# Nanobody mutations against a bacterial DUF192 domain-containing protein

Target, a DUF192 domain-containing protein: MTMRFDAVVSVRFLQSAEGGRRTDIVGQVYACPLFVAGRVFACRVLLQEGRAVLGESYELPVAFLFPEDALAVANVGEGVSLWEGRTIARGRILRVAWRRLQE

Starting nanobody (both chains numbered sequentially): EVQLVESGGGLVQPGGSLRLSCTTSTSLSSFNVLGWYRQAPGKQRELVASIAPYGYTFYADSMKGRFTISRDNARNTVFLEMNNLTTEDTAVYYCNAKRIGRSLEETNYWGQGTQVTVSS

None of these binders was made or assayed, so every structure and outcome is a prediction.

## Round 1: V33M + I100V

The double mutant outperformed the starting nanobody in silico and became the template. In CDR1, Val33 had packed against the target's Phe35 and Trp83; the longer Met33 kept Trp83 but traded Phe35 for Pro33. In CDR3, Val100 rested on target Phe35 as isoleucine had.

The pose also shifted. Framework Tyr37 gained packing and a backbone hydrogen bond at target Gly85, and binder Phe58 moved from target Glu84 to Pro33, while binder Asn32 and Tyr56 lost their contacts with Phe35 and Pro33, respectively. The new seating may have helped, but neither mutation could be credited alone.

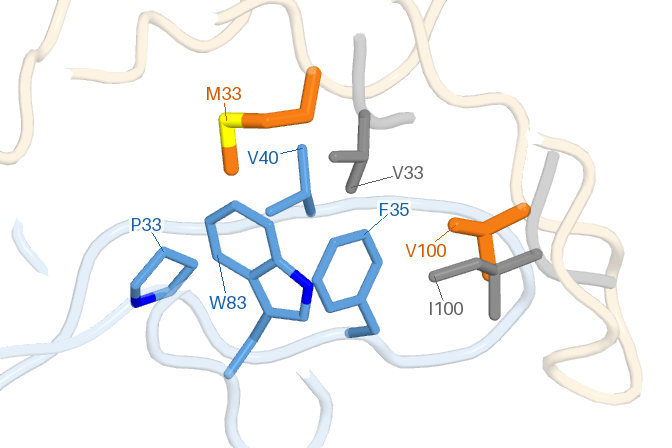
V33M and I100V (old side chains gray, new ones orange) near target Pro33, Phe35, Val40 and Trp83 (blue). Dashes in these pictures mark polar contacts in a single prediction; the text follows the consensus of the predictions, so the two can differ.

## Round 2: A52Y + L104Y

This pair underperformed the template badly in silico and was dropped. Ala52 in CDR2 had only grazed target Val40, whereas Leu104 in CDR3 had lain against target Phe35, Val36, Gly79 and Val80. The mutant had no reliable pose, so its contacts could not be read. A rigid, hydroxyl-bearing ring may have been too bulky at either site.

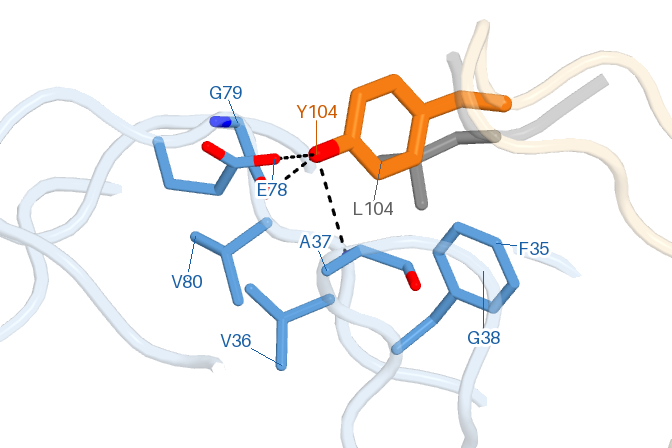
L104Y beside target Phe35, Val36, Gly79 and Val80.

## Round 3: F58H + R102Q

Modelled performance fell far below the template's, and both mutations were discarded. Phe58 in CDR2 had covered target Cys32, Pro33 and Ala42, a nonpolar patch that plausibly suits phenylalanine better than the more polar histidine. Arg102 in CDR3 had packed on target Ala37 and formed a salt bridge with Glu78, which neutral glutamine cannot do. No trustworthy complex emerged to show which change mattered.

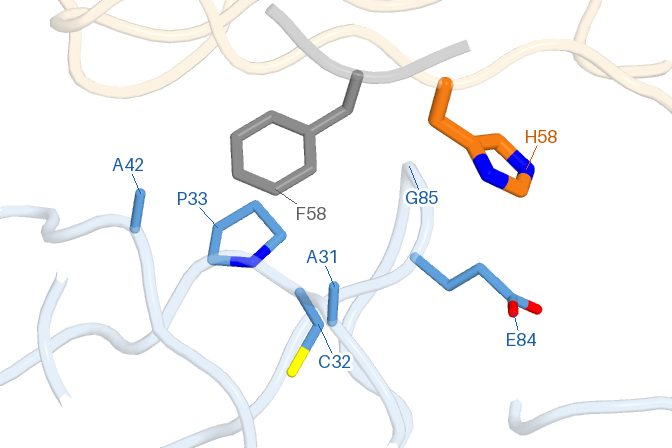
F58H with target Cys32, Pro33 and Ala42.

## Round 4: Y56I

On its own, Y56I underperformed by a wide margin in silico, so the template kept its tyrosine. That CDR2 ring had packed against target Ala42 and Leu65, and the isoleucine variant could not be placed with confidence. Isoleucine is hydrophobic but shorter, and with these neighbors it may have left too little of the loop touching the target.

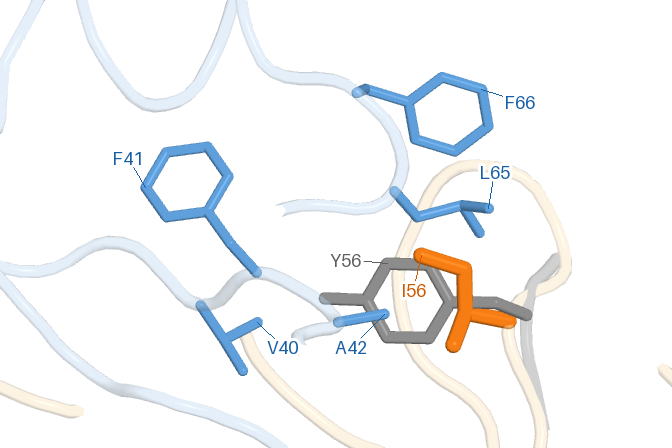
Y56I, overlaid on the template's pose, near target Ala42, Leu65 and Phe66.

## Round 5: N32Y

A large computed loss ruled out this mutation. Asn32 in CDR1 had hydrogen-bonded to the backbone of target Gly38, and the mutant's binding mode was unresolved. Tyrosine holds its polar group much farther from the main chain, so it probably could not replace the short amide and may have crowded the target loop.

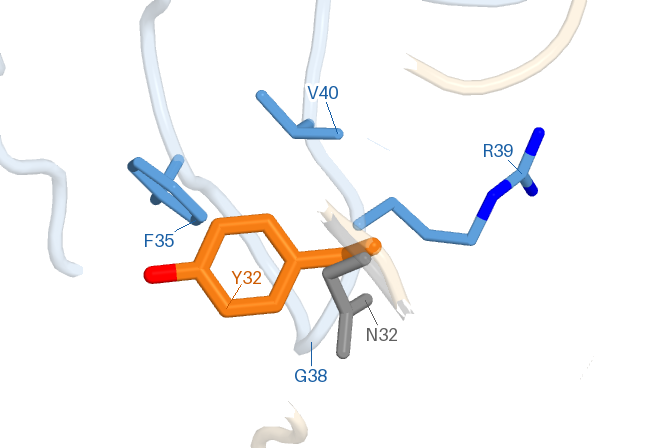
N32Y, placed on the template's pose, beside target Gly38 and Val40.

## Round 6: K98L

K98L outperformed the template in silico and was carried forward. Lys98 in CDR3 had packed against target Phe35 and Trp83. Leu98 kept both partners, and binder Met33 now touched Phe35 too. The likely benefit was that leucine offered the aromatic rings a hydrocarbon surface without bringing along a charge that is costly to shield from water.

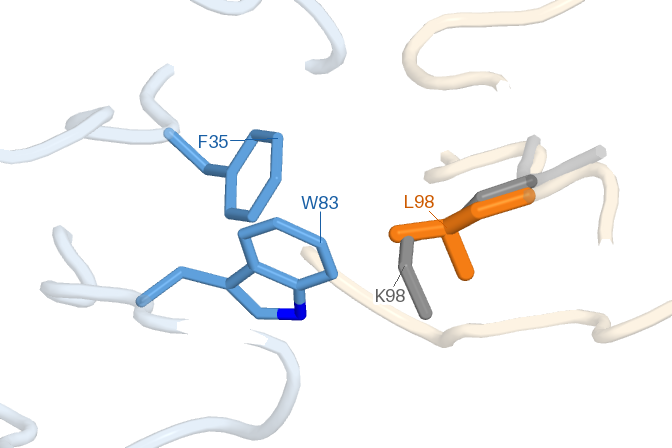
K98L against target Phe35 and Trp83.

## Round 7: F58I + V100A

Together these underperformed heavily in silico, and neither was kept. Binder Phe58 had spanned target Cys32, Pro33 and Ala42, and Val100 had leaned on target Phe35. The variant gave no dependable pose. Both replacements were nonpolar but smaller, so lost packing surface at one or both sites was a reasonable explanation.

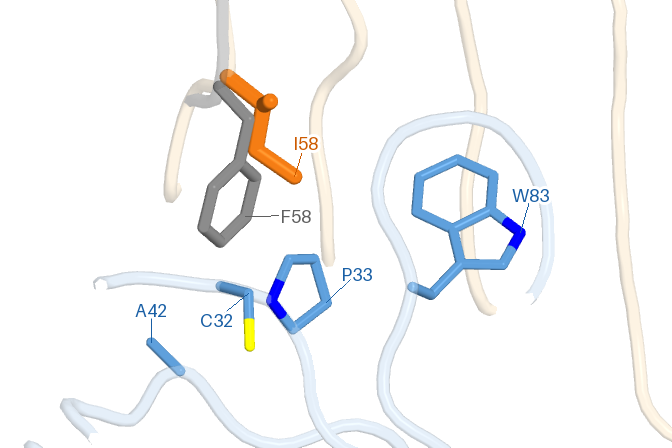
F58I, superimposed on the template's pose, near target Cys32, Pro33 and Ala42.

## Round 8: N32T + R102Q + E106D

The triple mutant was predicted to fare much worse than the template and was set aside. Each original residue had made a polar link: Asn32 to the backbone of target Gly38, Arg102 to Glu78, and CDR3 Glu106 to Thr87. The replacements stayed polar but altered reach or charge, to which such bonds are sensitive. Without a credible pose, the loss could not be assigned to any one of them.

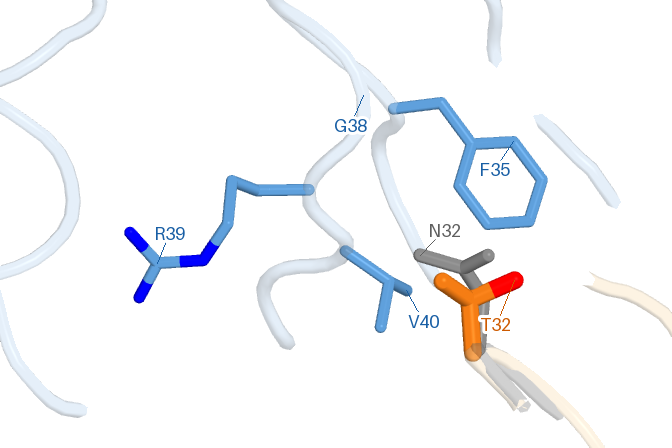
N32T, laid onto the template's pose, near target Gly38 and Val40.

## Round 9: M33V + A52I + Y56I

This combination strongly outperformed the template in silico and replaced it. Val33, the starting residue restored, touched the same target residues as Met33 had: Phe35, Val40 and Trp83. Ala52 had lacked a steady contact, but Ile52 reached target Val40 and Ala42. Binder Ile56 kept the tyrosine's contact with Leu65 and added Phe66. Elsewhere, binder Tyr54 gained a hydrogen bond to target Asp69, and Glu106 packed on Phe35.

Y56I had done poorly alone in round 4, so its effect depended on context. Perhaps Ile52 filled space near Ala42 and let CDR2 settle with a smaller residue at 56, although no variant isolated that effect.

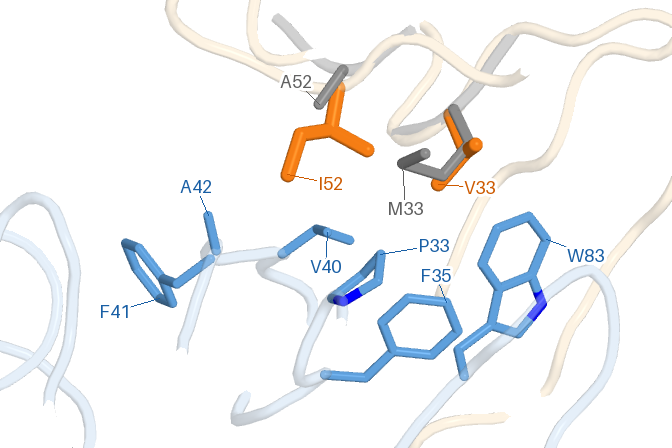
M33V and A52I among target Phe35, Val40, Ala42 and Trp83.

## Round 10: V33L + Y54L + V100L

The three leucines underperformed the new template severely in silico and were rejected. Val33 had packed on target Phe35, Val40 and Trp83, Val100 on Phe35, and Tyr54 on Phe66 while bonding to Asp69. The mutant docked differently: Leu33 met target Gln28, Leu46 and Gln48, Leu54 brushed Arg95, and Leu100 skimmed Val29, Arg44 and Ala63. Losing the tyrosine's ring and hydroxyl, or reshaping either valine, may have undermined the original fit.

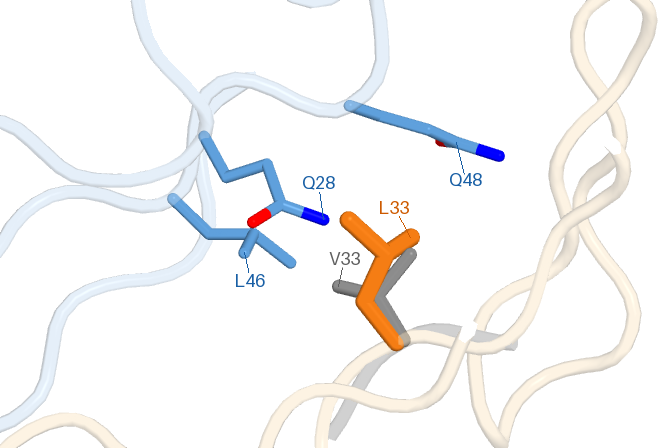
V33L, with the old binder laid onto the new pose, near target Gln28, Leu46 and Gln48.

## Round 11: V100Y + G101L + E106F

In silico, this CDR3 variant greatly underperformed, leaving the template unchanged. Val100 and Glu106 had both touched target Phe35, Glu106 had bonded to Thr87, and Gly101 had formed a backbone-to-backbone hydrogen bond with target Gly38. No convincing complex was obtained. The added bulk may have prevented the loop's close approach, and phenylalanine could not supply the bond to Thr87.

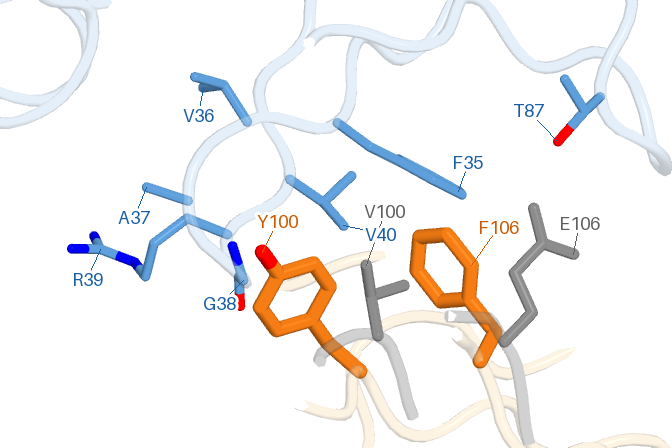
V100Y and E106F, overlaid on the template's pose, around target Phe35, Gly38 and Thr87.

## Round 12: I56M + F58V + R102I

The prediction put this set far behind the template, and it went no further. Met56 left Ile56's partners, target Leu65 and Phe66, for Ala31, Cys32, Pro33 and Ala42. That was largely the patch Phe58 had covered, of which Val58 retained only Pro33. Ile102 still packed on target Ala37 but lacked arginine's salt bridge to Glu78. Binder Val33 also lost its contact with Val40, and Tyr37 its packing on Gly85. Methionine apparently could not make up for the missing ring without vacating its own site.

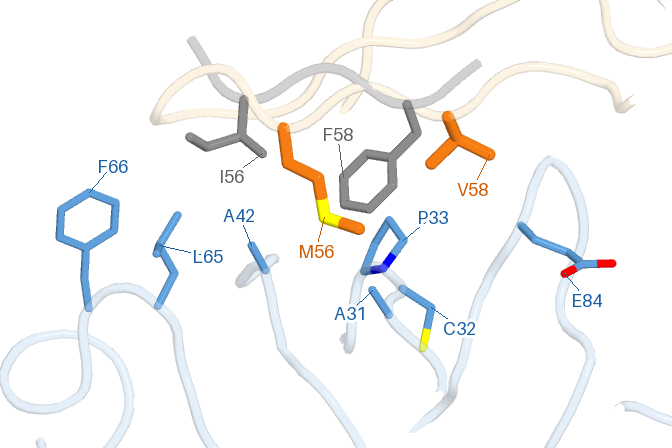
I56M and F58V near target Cys32, Pro33, Ala42, Leu65 and Phe66.

## Round 13: L104W

Tryptophan sharply underperformed leucine in silico, so Leu104 stayed. Trp104 preserved packing on target Phe35, Gly79 and Val80 but exchanged Val36 for Ser81. Binder Pro53 gained a contact with Val40, while Val33 lost one, Glu106 came off Phe35, and Gly101's backbone bond to Gly38 disappeared. The large ring seemed to fit only by displacing the rest of CDR3, in keeping with the poor showing of the Tyr104 variant in round 2.

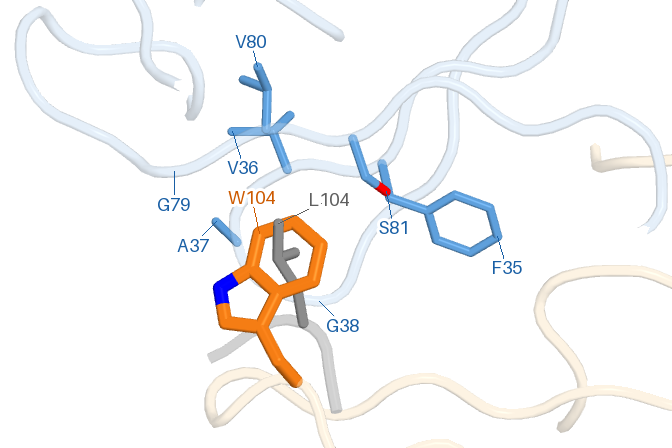
L104W among target Phe35, Val36, Gly79, Val80 and Ser81.

## Round 14: G101D + E106D

The two aspartates brought a steep computed decline and were not retained. Binder Gly101 had bonded to the backbone of target Gly38, and Glu106 had contacted Phe35 and Thr87. The mutant's placement was too uncertain to interpret. A charged side chain at 101 may have disturbed a close backbone pairing, and the shorter acid at 106 may have fallen short of Thr87.

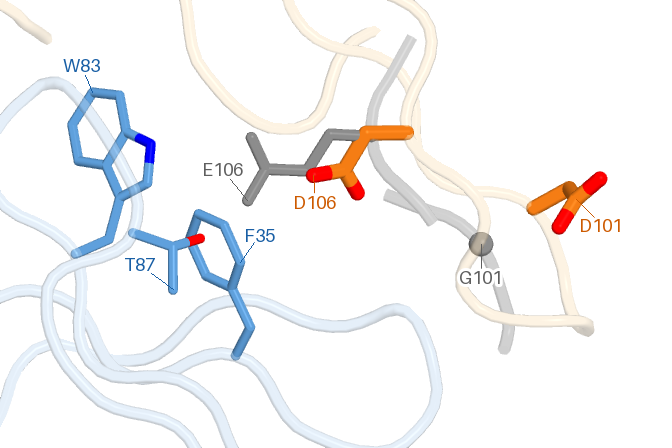
G101D and E106D, placed on the template's pose, with target Phe35, Trp83 and Thr87.

## Round 15: R102N

R102N roughly matched the template in silico, and arginine was retained. Asn102 only grazed target Ala37 and Gly38, giving up both the packing on Ala37 and the salt bridge to Glu78. The bridge therefore appeared dispensable here, perhaps because water competes well for exposed charges. This suggested that the accompanying mutations weighed more in rounds 3, 8 and 12, though those used other replacements at 102.

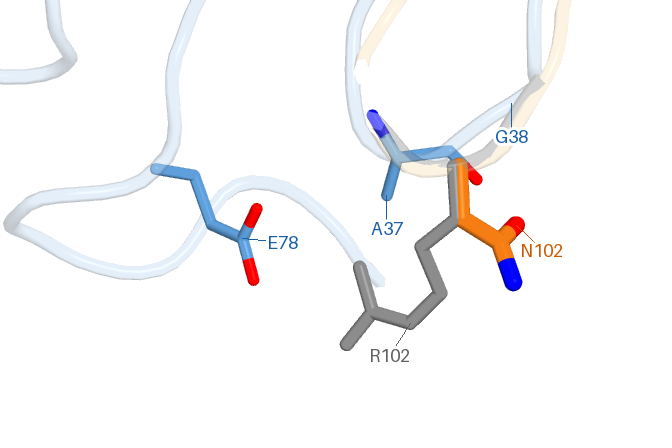
R102N near target Ala37, Gly38 and Glu78.

## Round 16: V33I + P53S + I56Y

These mutations underperformed the template by a long way in silico and were not adopted. The pose shifted, and Ile33 only skimmed target Gln28, Leu46, Leu47 and Gln48, away from valine's site on Phe35, Val40 and Trp83. Ser53 brushed target Phe5 where proline had brushed Val40, and Tyr56 made a backbone hydrogen bond with Gln48 in place of isoleucine's packing on Leu65 and Phe66. Binder Ile52 left Val40, and both Asn32 and Gly101 lost their bonds to Gly38. The contacts did not reveal which mutation caused the move.

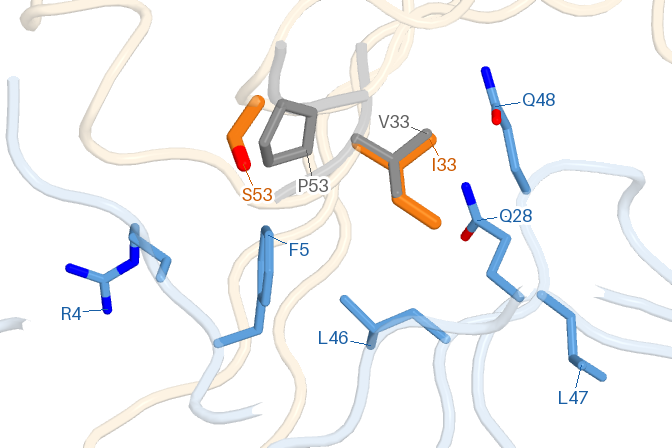
V33I and P53S, with the old binder laid onto the new pose, near target Phe5, Gln28, Leu46 and Gln48.

## The final design and the target's preferences

The round 9 template was the best overall. Carrying A52I + Y56I + K98L + I100V, it far outperformed the starting nanobody in silico, with a confidently modelled interface.

Final sequence: EVQLVESGGGLVQPGGSLRLSCTTSTSLSSFNVLGWYRQAPGKQRELVASIIPYGITFYADSMKGRFTISRDNARNTVFLEMNNLTTEDTAVYYCNALRVGRSLEETNYWGQGTQVTVSS

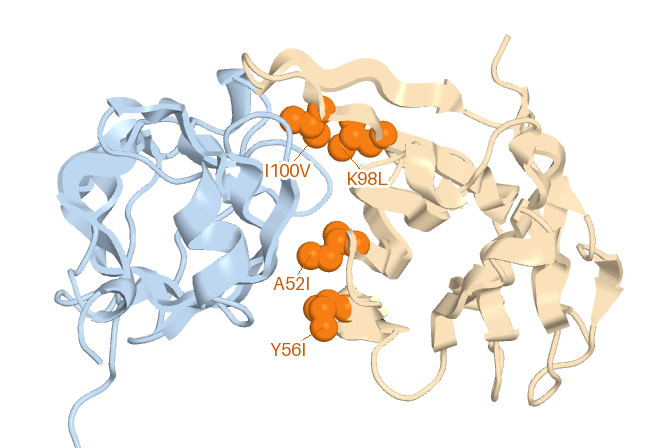
The final complex, with the target pale blue, the binder pale orange and the side chains that differ from the start as orange spheres.

The predictions favored compact aliphatic side chains around target Phe35 and Trp83: binder Val33 and Leu98 against both rings, and Val100 and Leu104 against Phe35. Removing the charge at 98 was the only gain traced to a single mutation. In CDR2, they favored Ile52 on target Val40 and Ala42 together with Ile56 on Leu65 and Phe66, and Phe58 over Cys32, Pro33 and Ala42.

The favored design also kept polar links from binder Asn32 and Gly101 to the backbone of target Gly38, from Tyr37 to the Gly85 backbone, from Tyr54 to Asp69 and from Glu106 to Thr87. Position 102 was more forgiving, accepting asparagine without the salt bridge.

The predictions argued against tyrosine at 32, tryptophan at 104, and isoleucine at 56 without its round 9 partners. Variants that replaced Phe58, Gly101 or Glu106, or put an aromatic ring at 52 or 100, also did poorly, but always alongside other mutations, so those cautions were less certain.